The target is a bacterial ester cyclase.

Target sequence: MGDVMDTSKAVIQRFNREVIENGDMAAFAELVAPDFVNHSAPPGVSPGPDGFAGFFTGMLHPALSDIRVHIHEQIEENGKVVTRKTIEATHTGAFFGQPASGKRIAIHAMDIVVVRDGKYAEHWSCADLYGALAQIRAA

Starting nanobody, numbered sequentially along its chain: EVQLVESGGGLVQAGESLRLSCAASGSSSSIKAAGWYRQPPGKQREGVAAISAADMTLYAESVKGRFAISKANAKNTVYLQMNSLRPEDTAVYYCKVRFESGSYWGQGTQVTVSS

Predicted starting complex, target first:
Amino acid sequence: MGDVMDTSKAVIQRFNREVIENGDMAAFAELVAPDFVNHSAPPGVSPGPDGFAGFFTGMLHPALSDIRVHIHEQIEENGKVVTRKTIEATHTGAFFGQPASGKRIAIHAMDIVVVRDGKYAEHWSCADLYGALAQIRAA
Amino acid sequence: EVQLVESGGGLVQAGESLRLSCAASGSSSSIKAAGWYRQPPGKQREGVAAISAADMTLYAESVKGRFAISKANAKNTVYLQMNSLRPEDTAVYYCKVRFESGSYWGQGTQVTVSS
Repeated sequence: MGDVMDTSKAVIQRFNREVIENGDMAAFAELVAPDFVNHSAPPGVSPGPDGFAGFFTGMLHPALSDIRVHIHEQIEENGKVVTRKTIEATHTGAFFGQPASGKRIAIHAMDIVVVRDGKYAEHWSCADLYGALAQIRAA
Repeated sequence: EVQLVESGGGLVQAGESLRLSCAASGSSSSIKAAGWYRQPPGKQREGVAAISAADMTLYAESVKGRFAISKANAKNTVYLQMNSLRPEDTAVYYCKVRFESGSYWGQGTQVTVSS
């Protein structure tokens, strides 16, 4: 009983450490189901594993270095795990139209993940982009 | 202990192809996932392609349509077919393979693409 709940949270913790912090594509391939759906995919971006991987490899990791994810809490209900986190990083490449600033920034985020058979099956997310860009623009 | 040996690198002209192989020895378990990574001169190592146990494949945007990852489970070997090579593909290429026992890195193989 505790193992089932710990397993879902553990998969999500592994994803945040190995994929988000470390950029490990093999870990992505292990932890994300082939039929995964990102319900928060932007218009024109595939909601499948390819589009999700492309966010990390094509946008996040080219823009941000020395990434640390601070998980503040995880809440589970009805097979969904909500993770409230801060992504701390150095702004070393182009990020949403902002050229590299060299600043250390913090991106506050929440996501909801369904883990099925030890893998990401469904994902929703919201991140405070306005706050991140305000940190980049500050004098 | 598991050891990974990459092979198939070399010097080629732009537009040509190479096929990299990564053979695992010493493993008694099947491949859970694998990836190819590269380190261009003076740059950090970056992910290029990955494959899951169920053969789901993923690629960096810079190589989509040109590179193909595959594996042969019976041989514990991972491949990277690299077509339409460009000078910016010049790098040391590393494989990483995840087994139940852990993750292992190869020693690297040099790929140099001249114009």

All structures and binding outcomes here are computer predictions, and none has been measured.

The first mutation is S52R, in the binder's CDR2, where Ser52 packs against the target's Ala29. Is this design predicted to retain, exceed or fall short of the binding of the reference, the best design so far (here, the starting one)?

It is predicted to fall far short, and no reliable bound structure emerges. Arginine is probably too long for a spot where a small serine lies against a target helix. The reference stays.

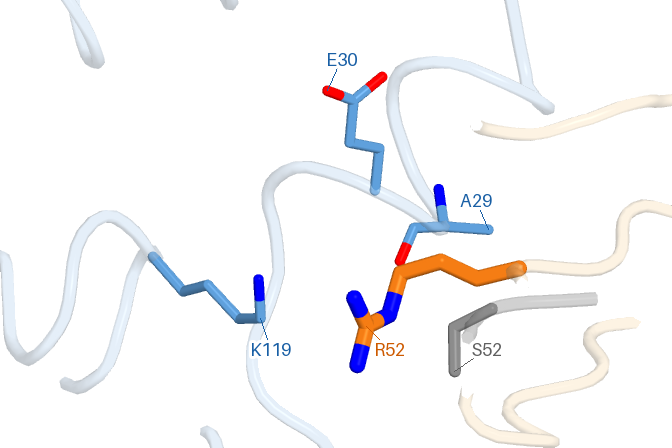
S52R is shown with the target's Ala29, Glu30 and Lys119, with the old side chain gray, the new one orange and target residues blue. These views use one predicted model apiece and draw its polar contacts as dashes; the text follows the consensus of the predictions, so the two can differ.

I51Y changes the neighboring CDR2 residue, Ile51, which only grazes the target's Ala29. Which is expected to bind more tightly, this design or the reference?

The reference is, by a wide margin, and the variant finds no convincing placement. So slight a contact does not explain the loss. This isoleucine usually points into a nanobody's own core, so tyrosine may distort the loop's support.

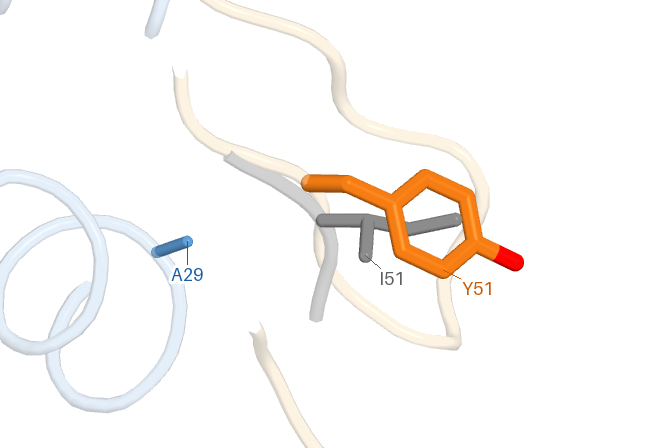
I51Y is shown with the target's Ala29.

M56Q replaces a CDR2 methionine that rests on the target's Ala29, Pro34 and Pro49. Does the modelled binder bind better with it?

No, much worse. Gln56 keeps only Pro34, and added contacts from the binder's Tyr37 and Lys96 to the target's Asp24 and Met25 do not compensate. A polar amide is probably a poor substitute for methionine on this nonpolar patch. The mutation is dropped.

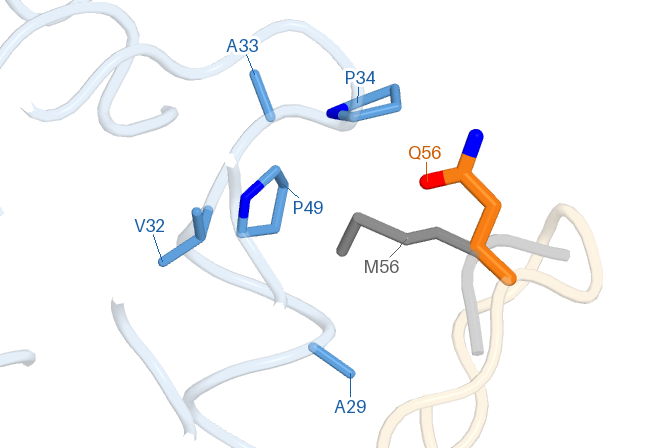
M56Q is shown with the target's Ala29, Val32, Ala33, Pro34 and Pro49.

A54E alters Ala54 in CDR2, which has no consistent contact with the target. Would you expect a better or a worse binder?

The prediction is a better binder. Glu54 packs against the target's Pro34 and forms a salt bridge with Lys119, although the binder's Leu58 loses touch with the target's Pro49. Glutamate's reach and negative charge appear to recruit a lysine that alanine left unused. This design becomes the reference.

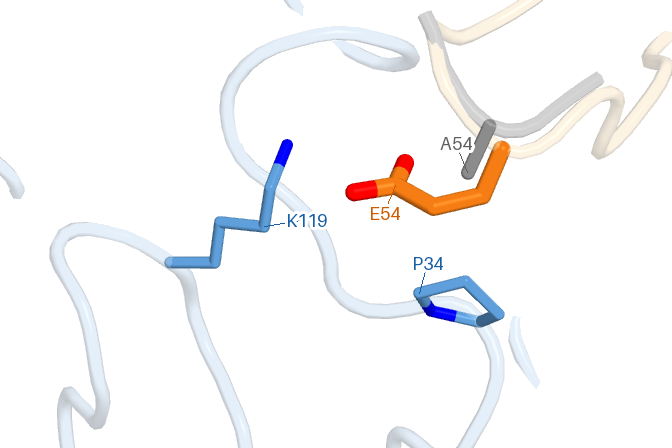
A54E is shown with the target's Pro34 and Lys119.

E54I exchanges that glutamate, with its contacts to the target's Pro34 and Lys119, for isoleucine. Is it likely to make the binder stickier?

No, it is predicted to be far less sticky. Ile54 still lies against Pro34, but the salt bridge is gone. Small gains elsewhere, including the binder's Leu58 returning to the target's Pro49, do not offset this. Packing on Pro34 alone seems unable to replace the charge pair, and Glu54 stays.

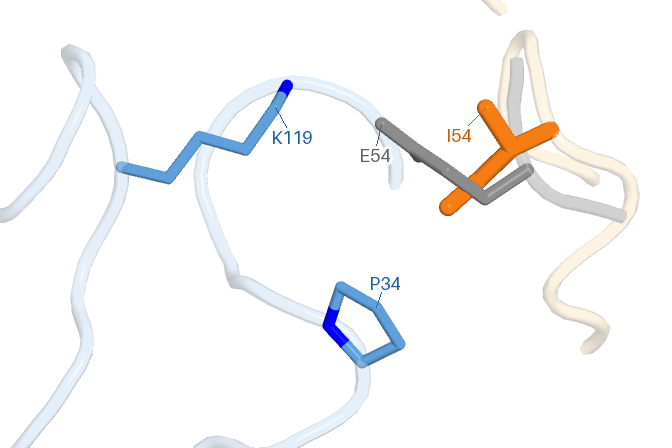
E54I is shown with the target's Pro34 and Lys119.

A50S adds a hydroxyl to Ala50 in CDR2, which sits against the target's Met25. Will predicted binding hold, rise or fall?

It falls steeply. Ser50 hydrogen bonds to the backbone of Met25 in place of the packing contact, and the binder's Met56 and Leu58 both leave the target's Ala29. Other contacts form, but the polar group seems to shift a close nonpolar fit. Ala50 is kept.

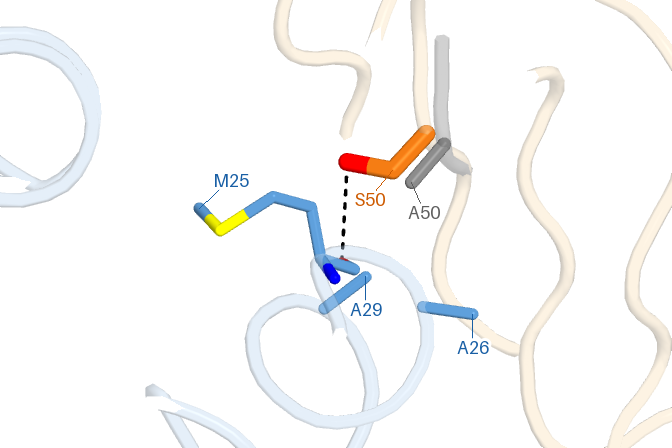
A50S is shown with the target's Met25, Ala26 and Ala29.

E54Y puts an aromatic ring in place of the binder's Glu54, the partner of the target's Pro34 and Lys119. Which should bind more tightly in the model, the variant or the reference?

The reference should. Tyr54 merely brushes Lys119 and no longer packs on Pro34. The ring apparently gives up the salt bridge without finding a surface to lie on, so the reference is unchanged.

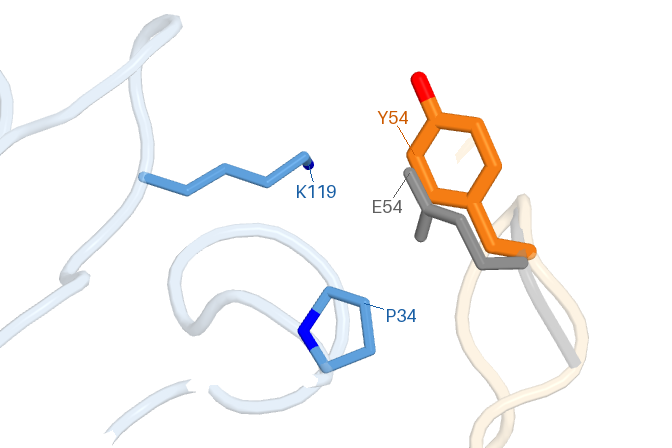
E54Y is shown with the target's Pro34 and Lys119.

A50D brings a negative charge to the binder's Ala50, which packs against the target's Met25. Is binding predicted to improve?

No, it is predicted to be much worse. Asp50 still touches Met25 and hydrogen bonds to the backbone of the target's Ala26. However, the binder's framework residue Tyr37 loses its hydrogen bonds to the target's Asp24 and Ala26, and the binder's Leu58 leaves Ala29. As with serine, a new polar contact seems to come at the cost of the surrounding fit. Alanine remains.

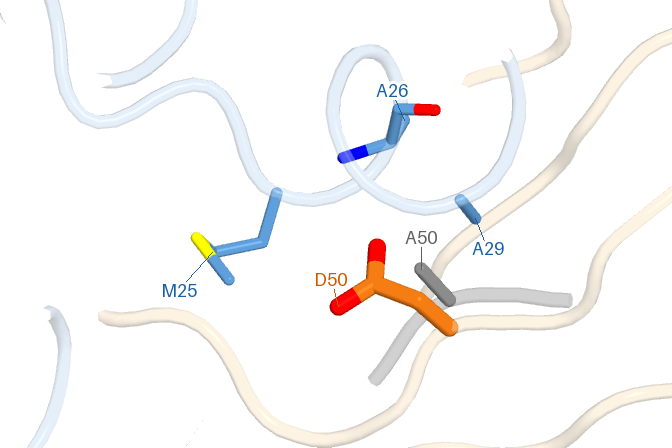
A50D is shown with the target's Met25, Ala26 and Ala29.

L58K changes Leu58 in CDR2, which lies against the target's Phe28 and Ala29. Does the prediction give a better or a worse binder?

It gives a far worse one, with no dependable bound arrangement. The likely difficulty is placing a charged amine against nonpolar side chains, where it would shed water for little return. The mutation is not carried forward.

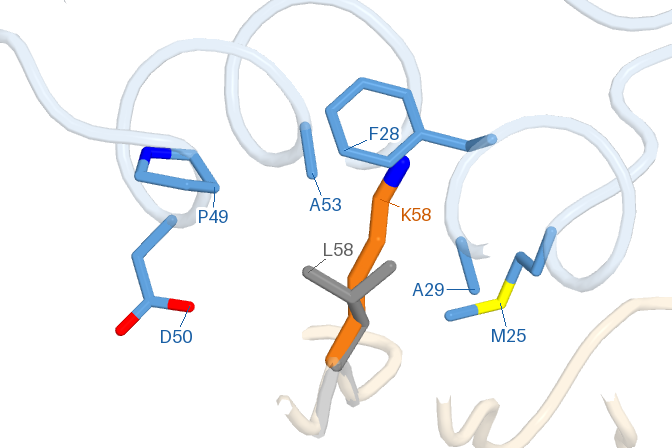
L58K is overlaid on the reference's pose, with the target's Met25, Phe28, Ala29, Pro49, Asp50 and Ala53.

M56F swaps the binder's Met56, in contact with the target's Ala29 and Pro49, for phenylalanine. Is the binder likely to become stickier?

No, it is expected to be less sticky. Phe56 holds on to Pro49 but loses Ala29. Taken with the glutamine result, this suggests that the site wants both nonpolar character and a chain flexible enough to follow its contours. Met56 stays.

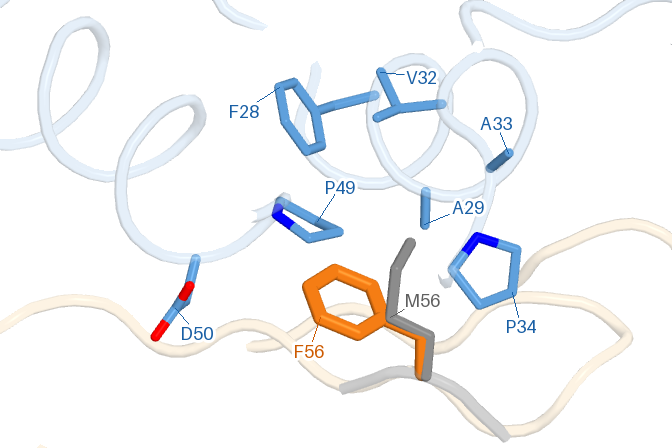
M56F is shown with the target's Phe28, Ala29, Pro34 and Pro49.

R98N lies in CDR3. The binder's Arg98 packs against the target's Glu30 and forms a salt bridge with it, while sitting near the target's positively charged Arg14. Is this design predicted to match, exceed or trail the reference?

It is predicted to exceed it. Asn98 hydrogen bonds to Glu30, and the binder's Lys32 now packs against that glutamate too. A neutral amide may help by keeping a link to Glu30 without repelling Arg14. That explanation is tentative, because Lys32 now comes near Arg14 itself. This design, carrying A54E + R98N, becomes the reference.

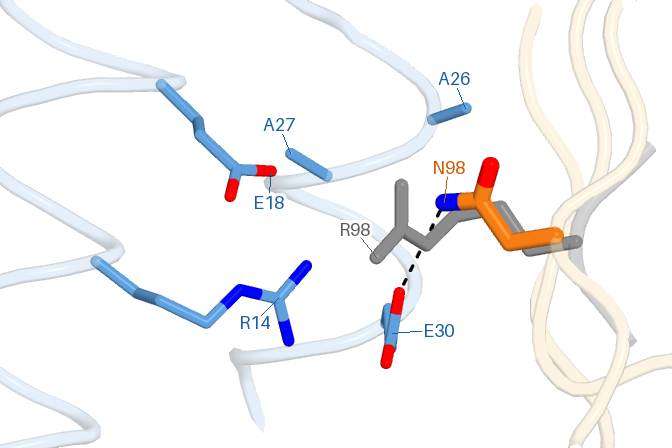
R98N is shown with the target's Arg14, Glu18, Ala26, Ala27 and Glu30.

D55G removes the side chain of Asp55, a CDR2 residue with no lasting target contact. Which is computed to bind more tightly, this design or the reference?

Neither; they look about equivalent. Gly55 makes no regular contact either, and the loop seems to tolerate the added flexibility. The reference keeps Asp55.

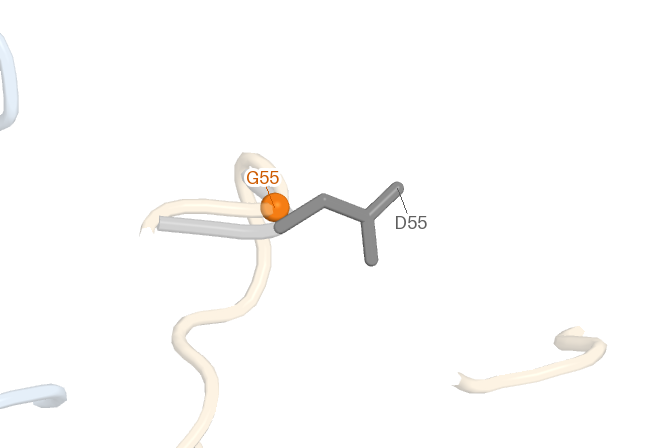
D55G is shown with no target residue near enough to draw.

S103T adds a methyl group to Ser103 in CDR3, which does not regularly meet the target. Does the binder bind better in the model?

No, about the same. Thr103 also stays clear of the target, so this conservative change probably has little to act on. Ser103 is retained.

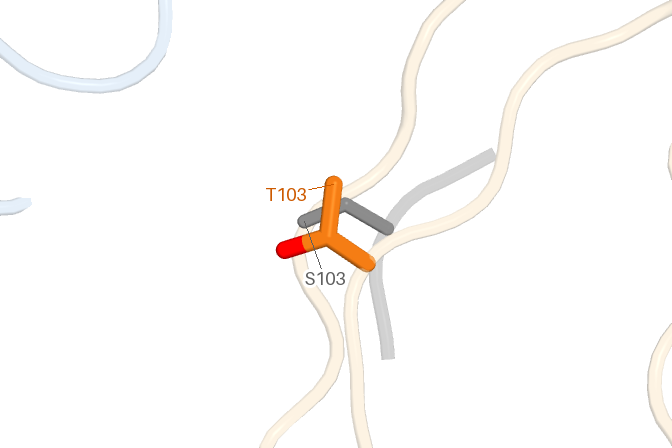
S103T is shown without target residues, as none lies close by.

E54W puts tryptophan at the binder's Glu54, which packs on the target's Pro34 and pairs with Lys119. Should we expect a better or a worse binder?

Neither; predicted binding stays comparable. Trp54 loses the salt bridge but spreads across the target's Ala33, Pro34 and Pro49. The binder's Met56 and Leu58 shift as well, both leaving the target's Ala29, with Met56 reaching Phe28 and Leu58 reaching Met25 and Ala53. This broad packing, which isoleucine and tyrosine did not achieve, plausibly makes up for the lost charge pair. With no clear gain, Glu54 stays.

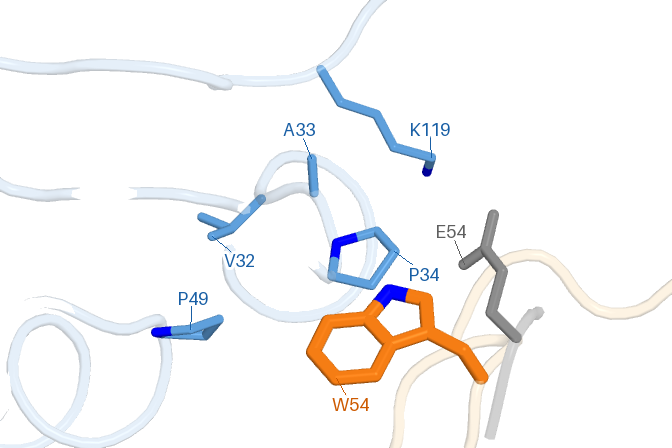
E54W is shown with the target's Val32, Ala33, Pro34, Pro49 and Lys119.

L58F replaces the binder's Leu58, resting on the target's Phe28 and Ala29, with phenylalanine. Is that likely to make the binder stickier?

Yes, it is predicted to be stickier. Phe58 keeps both contacts and extends to the target's Pro49 and Ala53, while the binder's Met56 trades the target's Ala29 for Ala33. The larger ring appears to fill a nonpolar surface that leucine only partly covered. The reference now carries A54E + L58F + R98N.

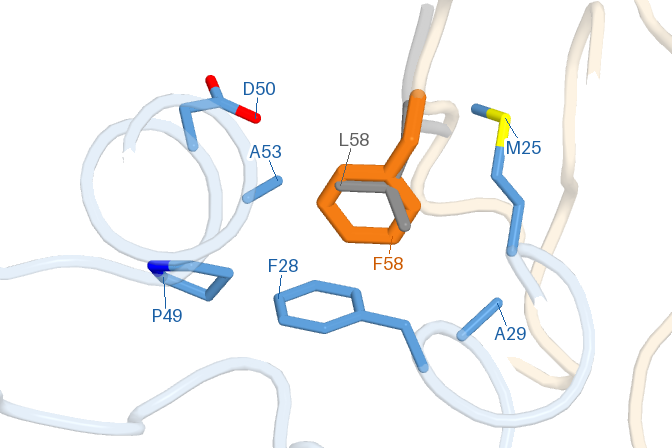
L58F is shown with the target's Met25, Phe28, Ala29, Pro49, Asp50 and Ala53.

G35I adds a branched side chain at Gly35 in CDR1, which lightly touches the target's Ala26. Does modelled binding hold, rise or fall?

It falls sharply. Ile35 packs against the target's Met25 and Ala26, but the binder's Tyr37 loses its hydrogen bonds to Asp24 and the Ala26 backbone. The added bulk probably acts as a wedge where glycine lets the target helix come close. Gly35 is kept.

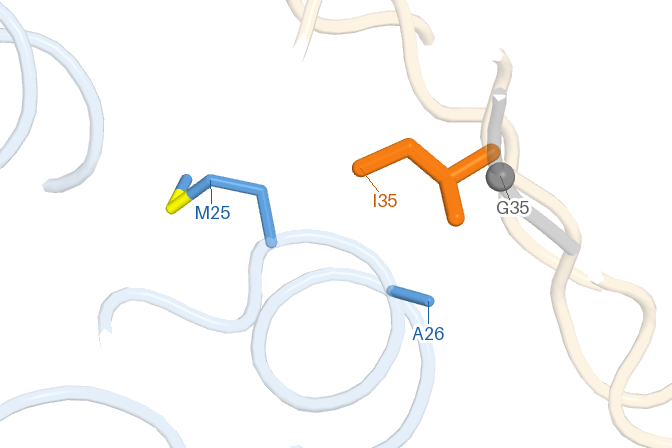
G35I is shown with the target's Met25 and Ala26.

The best design overall is A54E + L58F + R98N, with a confidently modelled interface and far better predicted binding than the starting nanobody.

Final sequence: EVQLVESGGGLVQAGESLRLSCAASGSSSSIKAAGWYRQPPGKQREGVAAISAEDMTFYAESVKGRFAISKANAKNTVYLQMNSLRPEDTAVYYCKVNFESGSYWGQGTQVTVSS

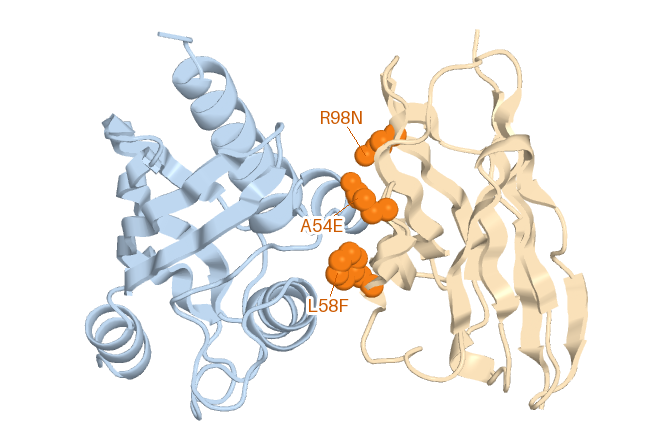
The whole final complex is shown with the target pale blue, the binder pale orange and the side chains of A54E + L58F + R98N as orange spheres.

For this target, the predictions favor a binder that fits closely around the helix bearing Met25, Ala26, Phe28 and Ala29. The binder's Gly35, Ala50 and Ser52 face this helix and appear to need small side chains, with position 50 also nonpolar. Beside them, the binder's flexible Met56 and aromatic Phe58 together cover the target's Phe28, Ala29, Ala33, Pro34, Pro49 and Ala53.

Around that nonpolar center, the predictions favor matched polar partners. The binder's Glu54 pairs with the target's Lys119, though tryptophan's broad packing does about as well. The target's Glu30 takes a salt bridge from the binder's Lys32 and a hydrogen bond from Asn98, which is preferred to arginine near the target's Arg14. The target's Asp24 is held by the binder's Tyr37 and Lys96. These two were never mutated, but both designs that lose Tyr37's hydrogen bonds fare much worse.

The predictions argue against added bulk at binder positions 35, 51 and 52, polar or charged replacements at 50, 56 and 58, phenylalanine at 56, and isoleucine or tyrosine at 54. The changes tried at 55 and 103 make little difference. A new contact seems worth having only when the surrounding fit survives it.